# Editing a minibinder against a Bacteroidales nucleotidyltransferase domain protein

Our target is a LicD/FKTN/FKRP nucleotidyltransferase domain-containing protein from Bacteroidales, or possibly one domain of it. The site is mostly helical, with aromatic and aliphatic side chains interspersed with lysines and arginines.

Here is the target: MDIPQIKDKNRISLEETREMQRIILGILEAIDKVCRKHNLQYFMIAGTMLGAVRHHGFIPWDDDADVALPRHDYEVLLAHANEWLPEEYELVDYEKDSHYPYQFARIQDKRTTYILRRSFNFLGGIPVDVFPIDGMTENQLARKYHYMRYNFVNKLLYYSQRDPYKHGKGISCLFYKTLQKILSPQKIHRVLTKIQSEYSYSDSKLAADHDNRPERGILPKEVYGTPTPIMFEGVELMGVAQPDAYLSYCYGNYMEMPKEIPPQNFRYMDMKSPYKDYKGSVSMKKQ

And here is our starting minibinder, 91 residues long: MRKPSPKARLLLALFLKQMEKMAKIMKKKMRRRRRGDDDDDDDDDDDDLEDLEDMLEFMNFFKKFNFSDLSEEDLEALFSLDEVLEFVAAF

Computed backbone of the complex, before any changes:
Amino acid sequence: MDIPQIKDKNRISLEETREMQRIILGILEAIDKVCRKHNLQYFMIAGTMLGAVRHHGFIPWDDDADVALPRHDYEVLLAHANEWLPEEYELVDYEKDSHYPYQFARIQDKRTTYILRRSFNFLGGIPVDVFPIDGMTENQLARKYHYMRYNFVNKLLYYSQRDPYKHGKGISCLFYKTLQKILSPQKIHRVLTKIQSEYSYSDSKLAADHDNRPERGILPKEVYGTPTPIMFEGVELMGVAQPDAYLSYCYGNYMEMPKEIPPQNFRYMDMKSPYKDYKGSVSMKKQ
Amino acid sequence: MRKPSPKARLLLALFLKQMEKMAKIMKKKMRRRRRGDDDDDDDDDDDDLEDLEDMLEFMNFFKKFNFSDLSEEDLEALFSLDEVLEFVAAF
């Protein structure tokens, strides 16, 4: 297989990437076991689903994995994952850690250290991203109104988490520090969840992934369908019912290899050291 | 859809007014620097311009929102009166 041009000098080697992928696979297997045991529906999505179809496993340079669950199953997993998962793994979300920046959850390996490429004050382990899937209305005007509200509040979340030191200690630093005293990311996350959940997955013909633009994130619910077994790295995991339709919505001509690979999603990673032992700075400006 | 409370409307109006004052002050500082500028290509000038543009982007984003689109409960969850008044007093 031809690997696209690699431009990032600080990228870990493909051998190290492969070791990281084995850790990620362990998390995926734990998710699968928990979901099967507790009758939760989940799907590999995005680049993970693409990898399953095109590579029968991870895309060679991938440093992440993504799964999604319909909203109800997602909320059940959020509520019980730390009870159900093996002790080496934990679920984190914006309710469980006030420093956690994302609207979606992560299940991470506590035995590792993983620092986000973006400058958030959050420290964790190597993760699998866990997304909700919501229902969506077929009414075009109602949908436009839904996304106007979602996009506004989601951009407000960005400003509530924007690094005050982005341009040094100037006036914007004071402005964003003061602004962030009145904009609580946790409150904004809760409003976003309320907006996202407006249309019931079970009652809708359309499914929505709010982490994508509507053009790619809204698709017929039967494309996800009932979780469908697919081999991934030699193990049976769950994929979407219509992989070709799903991947065509997301990527277009998805069997074509990209010309350039994306930047790696982390700026520091240690597969052998628990994140709770990490002594360095998580903020780029403190470094 | 219920109207936003008078309290929520007042909070947002005060917030926007204070931001406009800050943007005008920063614009005045930028124009004064350019008029009195020597031939120094200081990165500090570029940082100040990016600061102003970043704040203006936020203001423009915030002004575009029709606050009747959110429920009164959601607006009050996002914007506390005491916290907004503290923000206004800080600037």

All the structures and binding changes here are computed predictions, not experimental observations. Each mutant edits the best binder so far, which we call the reference.

## Mutant 1

We begin with Asp47 to Gln, Phe61 to Tyr and Glu73 to Met. Asp47 grazes target His167, Phe61 lies against target Phe152, Lys155, Leu156 and Tyr159, and Glu73 forms a salt bridge with target Lys194.

Predicted binding is diminished. No reliable pose emerges, so we cannot assign a cause.

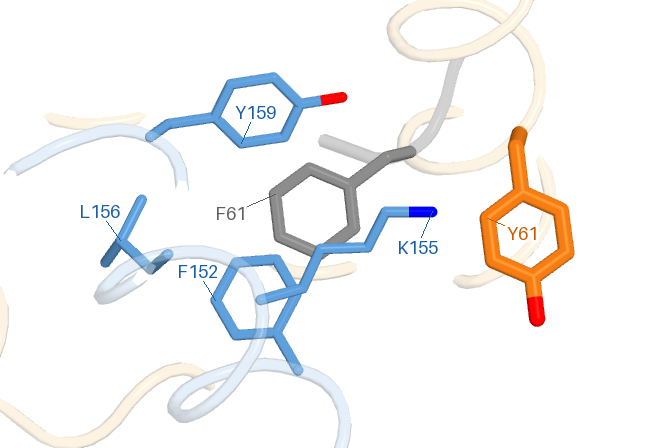
Phe61 to Tyr, overlaid on the reference pose, with the old side chain gray, the new one orange, and target Phe152, Lys155, Leu156 and Tyr159 blue. Here and below, any dashes link polar atoms that lie close in one sampled model; the text counts only contacts that most of the models share.

## Mutant 2

Next come Phe65 to Ser and Val84 to Ala. Phe65 reaches from a loop to target Phe152, while Val84 brushes target Ile182.

Relative to the reference, the modelled interaction is weaker. The pose is uncertain, though both edits remove nonpolar surface, which may matter.

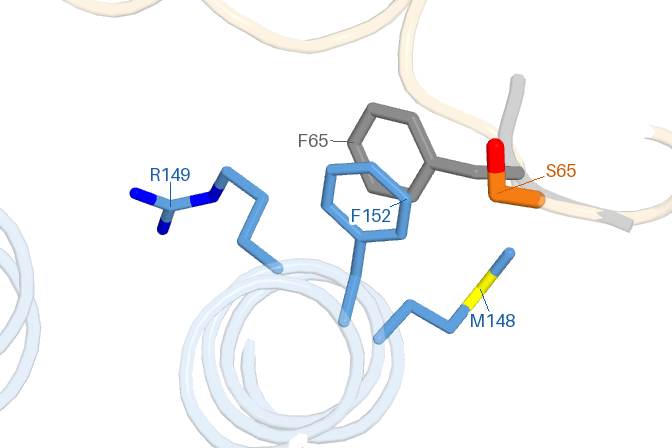
Phe65 to Ser, beside target Met148, Arg149 and Phe152.

## Mutant 3

Now take Met19 to Leu and Asp69 to Met. Met19, in helix 1, rests on target Phe175. Asp69, in a loop, touches target Tyr145 and makes a backbone hydrogen bond with it.

Affinity is expected to increase greatly, and this becomes the reference. Those contacts survive, and Met69 adds target Met148. A nonpolar chain plausibly suits these neighbors better than a carboxylate, but either edit could be responsible.

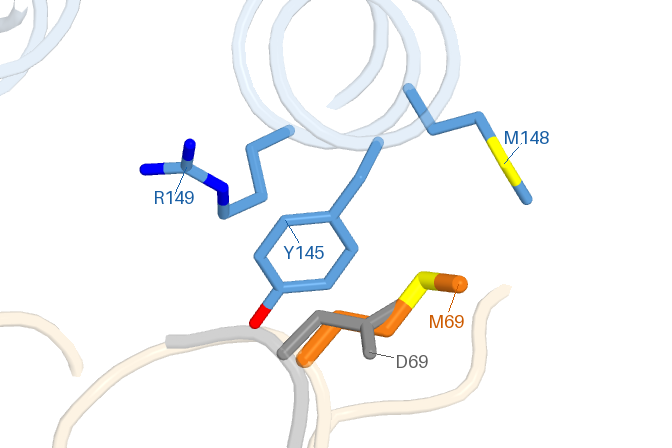
Asp69 to Met, beside target Tyr145, Met148 and Arg149.

## Mutant 4

Here we have Leu19 to Met, Phe65 to Arg and Met69 to Asn. On the target, Leu19 meets Phe175, Phe65 meets Phe152, and Met69 meets Tyr145 and Met148.

This mutant is predicted to associate far less readily. It has no dependable pose, but two polar replacements may deprive the loop of hydrophobic packing.

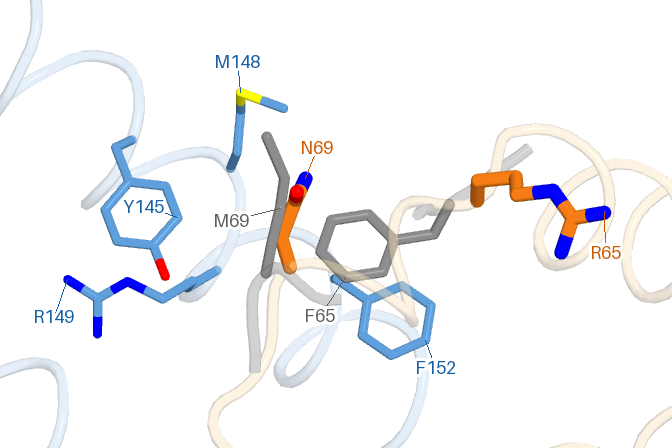
Met69 to Asn and Phe65 to Arg, near target Tyr145, Met148, Arg149 and Phe152.

## Mutant 5

Leu70 to Ala changes a loop residue nestled against target Arg149, Phe152 and Val153.

In silico, affinity declines sharply. Ala70 only skims target Tyr145, and binder Phe67 and Phe79 lose contacts too. New salt bridges elsewhere apparently cannot replace the leucine's anchoring bulk.

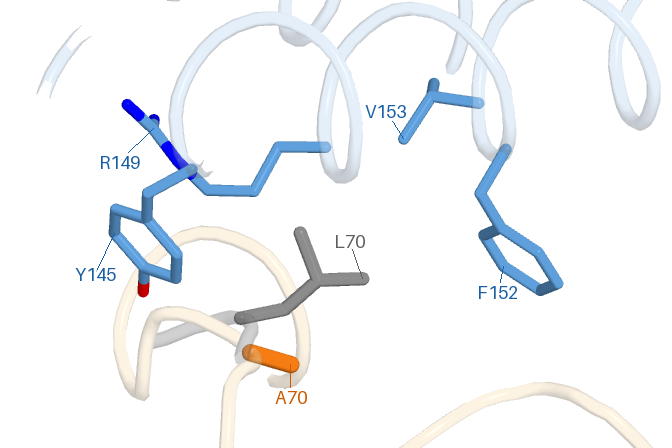
Leu70 to Ala, with target Tyr145, Arg149, Phe152 and Val153.

## Mutant 6

Helix 1 receives Phe15 to Ala and Leu19 to Phe. Phe15 covers target Leu179 and Ile182, and Leu19 touches target Phe175.

The computed interaction is weakened. Phe19 reaches target Phe175 and Leu179, but Ala15 makes no lasting contact. The new ring probably fails to compensate for the lost one.

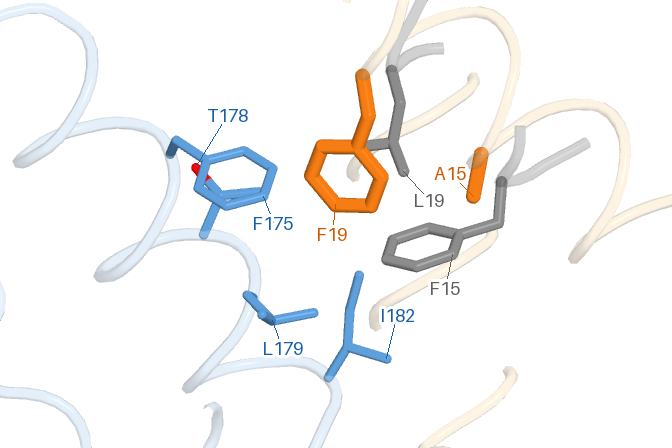
Leu19 to Phe and Phe15 to Ala, near target Phe175, Thr178, Leu179 and Ile182.

## Mutant 7

Helix 2 receives Phe58 to His and Phe61 to Glu. Phe58 contacts target Tyr159, Phe175 and Leu179, while Phe61 contacts target Phe152, Lys155, Leu156 and Tyr159.

Predicted binding is greatly diminished. The binder shifts, and neither new residue holds a stable contact. Polar side chains seem poorly matched to this largely hydrophobic patch.

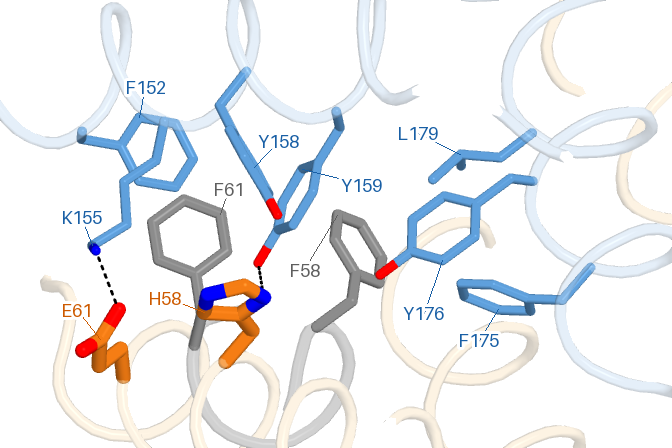
Phe58 to His and Phe61 to Glu, with target residues including Phe152, Tyr159 and Phe175.

## Mutant 8

Consider Asp54 to Met. The aspartate, in helix 2, forms a salt bridge with target Arg162 and touches target His167 and Tyr176.

Relative to the reference, the modelled interaction is much weaker. Met54 lies against target Tyr158 and Arg162, with a backbone hydrogen bond to target Tyr159. Binder Leu78 and Phe79 both leave target Leu156, so the cost may reflect disturbed packing as well as the lost charge pair.

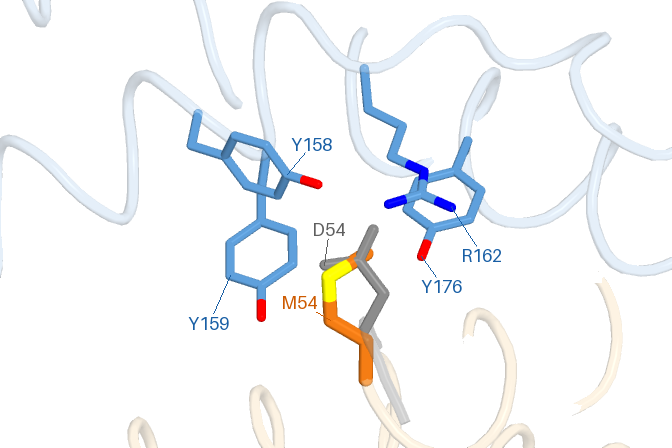
Asp54 to Met, with the reference overlaid on the new pose, near target Tyr158, Tyr159, Arg162 and Tyr176.

## Mutant 9

Leu78 to Glu takes us to helix 3, where the leucine sits among target Val153, Leu156, Ile188 and Val191.

Affinity is expected to decrease steeply. We have no trustworthy pose, but burying a charge among those aliphatic groups would probably be costly.

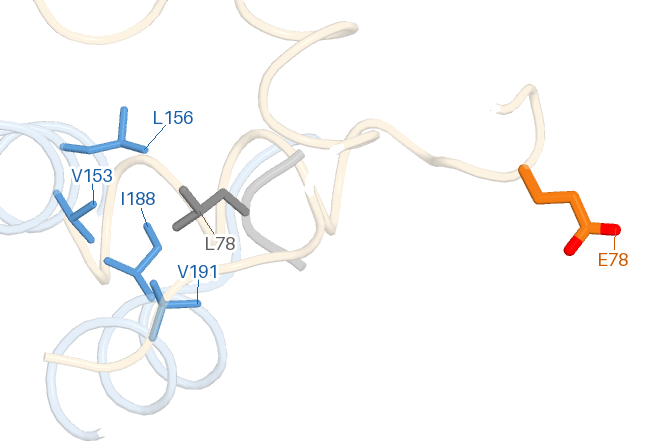
Leu78 to Glu, overlaid on the reference pose, among target Val153, Leu156, Ile188 and Val191.

## Mutant 10

Next are Met55 to Leu and Phe58 to Tyr. Both original residues touch target Phe175, and Phe58 also meets target Tyr159 and Leu179.

The mutant is predicted to associate much less readily, and its placement is unresolved. A buried hydroxyl or leucine's branched shape could be at fault.

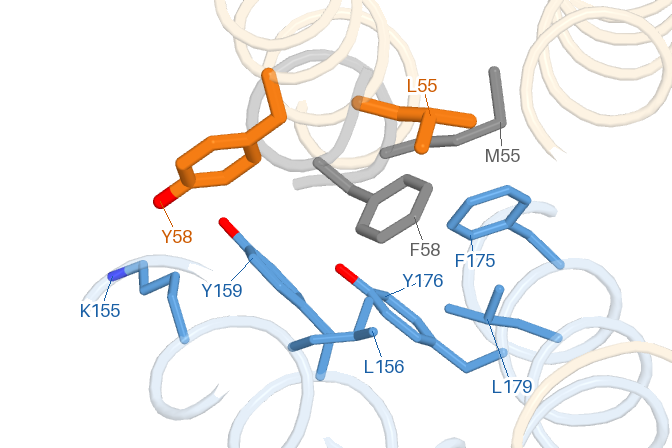
Phe58 to Tyr and Met55 to Leu, overlaid on the reference pose, near target Tyr159, Phe175 and Leu179.

## Mutant 11

This one combines Met26 to Glu, Phe65 to Tyr and Glu83 to Met. The old residues touch target Ile171, Phe152 and Ile182, respectively.

In silico, affinity falls far below the reference. Those contacts persist, and Met83 adds target Lys181, so contacts alone don't explain the drop. Added polarity beside hydrophobic partners might.

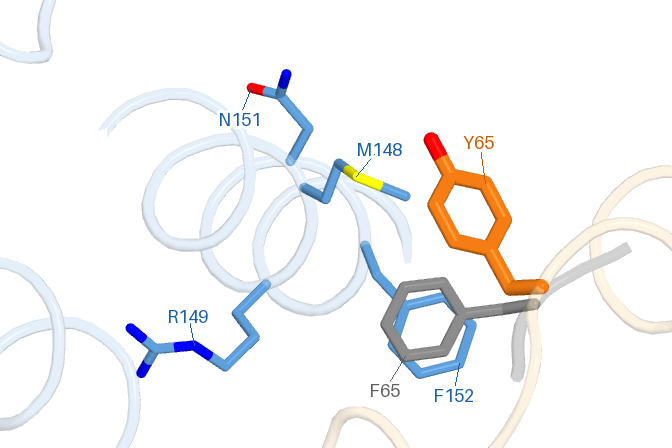
Phe65 to Tyr, beside target Met148, Arg149, Asn151 and Phe152.

## Mutant 12

Now we have Ala77 to Leu and Phe79 to Tyr. Ala77 just reaches target Lys187 and Val191, while Phe79 leans on target Leu156 and Leu183.

The computed interaction is greatly weakened. Without a credible pose, we can only suspect crowding or a hydroxyl stranded between leucines.

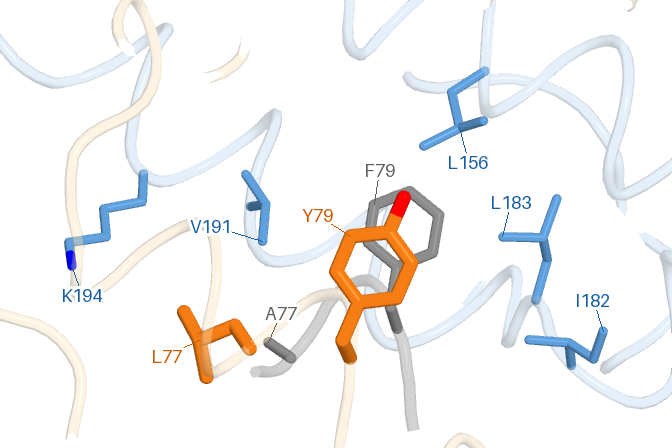
Phe79 to Tyr and Ala77 to Leu, near target Leu156, Leu183 and Val191.

## Mutant 13

Met59 to Ile alters a helix 2 residue with no consistent target contact.

Predicted binding is enhanced, and we carry this edit forward. Ile59 has no consistent contact here either, and binder Met22 loses target Phe175. The contacts don't explain the gain, which may arise within the binder.

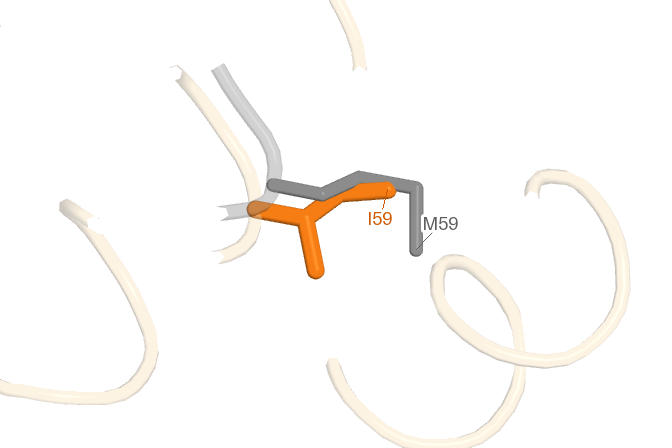
Met59 to Ile, with no target residue near enough to draw.

## Mutant 14

Take Phe61 to Asp with Leu78 to Asn. Both old residues touch target Leu156, Phe61 from the side of target Phe152 and Tyr159, and Leu78 within its aliphatic cluster.

Against the new reference, the modelled interaction is far weaker. Asp61 gains a salt bridge to target Lys155 and a hydrogen bond to target Tyr159, but leaves Phe152 and Leu156. Asn78 loses target Val153 and Val191. The polar bonds apparently cannot repay the lost packing.

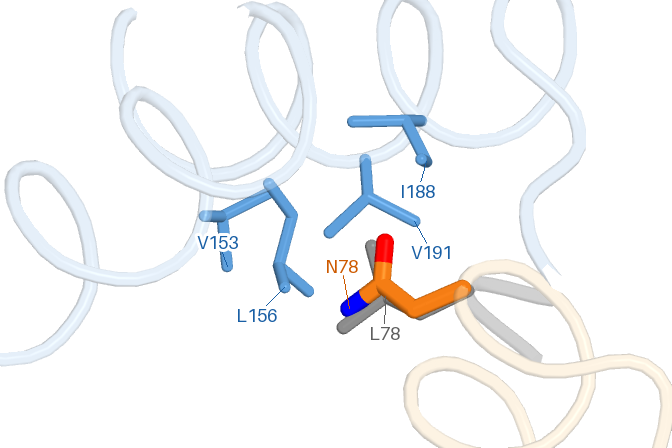
Leu78 to Asn, among target Val153, Leu156, Ile188 and Val191.

## Mutant 15

Here the edits are Asp48 to Leu, Met55 to Gln and Glu83 to Ala. Asp48 has no regular target partner, Met55 touches target Ser172 and Phe175, and Glu83 touches target Lys181 and Ile182.

Affinity is expected to increase, so all three enter the reference. Leu48 reaches target His167, and Ala83 retains Ile182. Gln55 keeps its packing, adding a hydrogen bond to Ser172 and a backbone hydrogen bond to target Tyr159. Together, these gains may outweigh losses that include binder Asp54's salt bridge, though no edit can be singled out.

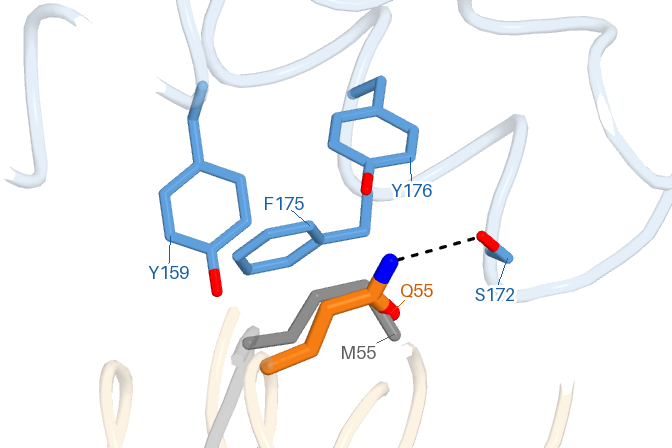
Met55 to Gln, with the reference overlaid on the new pose, near target Tyr159, Ser172, Phe175 and Tyr176.

## Mutant 16

Consider Ile25 to Tyr and Phe58 to Trp. Ile25 touches target Ile171, while Phe58 now spans target Phe152, Lys155, Leu156, Tyr159, Phe175 and Leu179.

The mutant is predicted to associate far less readily. Tyr25 disengages, Trp58 loses target Phe152, and binder Phe15 and Met22 shed contacts. The larger rings may disturb how helix 1 sits.

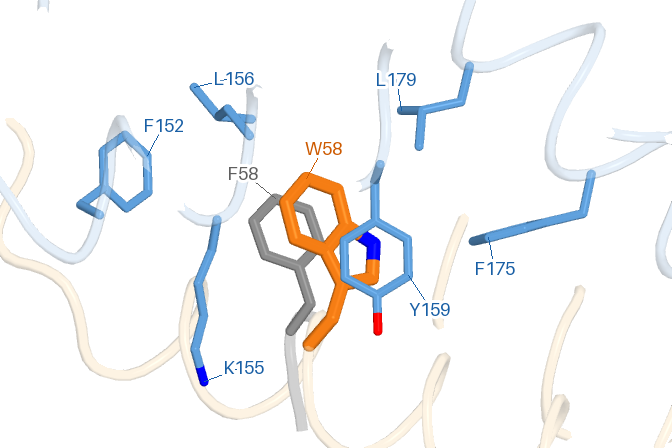
Phe58 to Trp, among target Phe152, Lys155, Leu156, Tyr159, Phe175 and Leu179.

## What this target wants

The best design is mutant 15, predicted to bind far better than the start. It carries Met19 to Leu, Asp48 to Leu, Met55 to Gln, Met59 to Ile, Asp69 to Met and Glu83 to Ala.

Here is its sequence: MRKPSPKARLLLALFLKQLEKMAKIMKKKMRRRRRGDDDDDDDDDDDLLEDLEDQLEFINFFKKFNFSMLSEEDLEALFSLDAVLEFVAAF

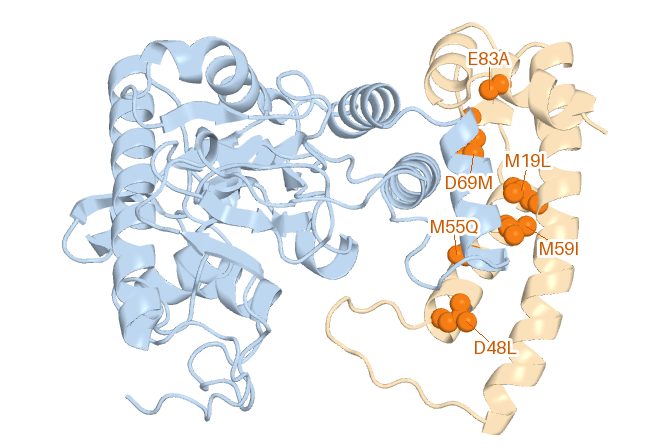
The final complex, with the target pale blue, the binder pale orange, and side chains that differ from the start as orange spheres.

The predictions favor a broad hydrophobic face. Single edits make the clearest case for binder Leu70, by target Arg149, and Leu78, in the target's aliphatic cluster. Combined edits suggest keeping phenylalanine at binder positions 15, 58, 61, 65 and 79, across the surface around target Phe152, Leu156, Phe175 and Leu179.

They also favor the binder's Leu19 together with Met69, and Leu48 together with Ala83 and hydrogen-bonding Gln55. Ile59 helps on its own and touches target Phe175 in the final design. At binder position 54, aspartate is preferred over methionine, although its salt bridge appears dispensable.

Finally, the predictions argue against shrinking the hydrophobic anchors or giving them charges. Even tyrosine or tryptophan in place of those phenylalanines appears only in mutants with weaker predicted binding.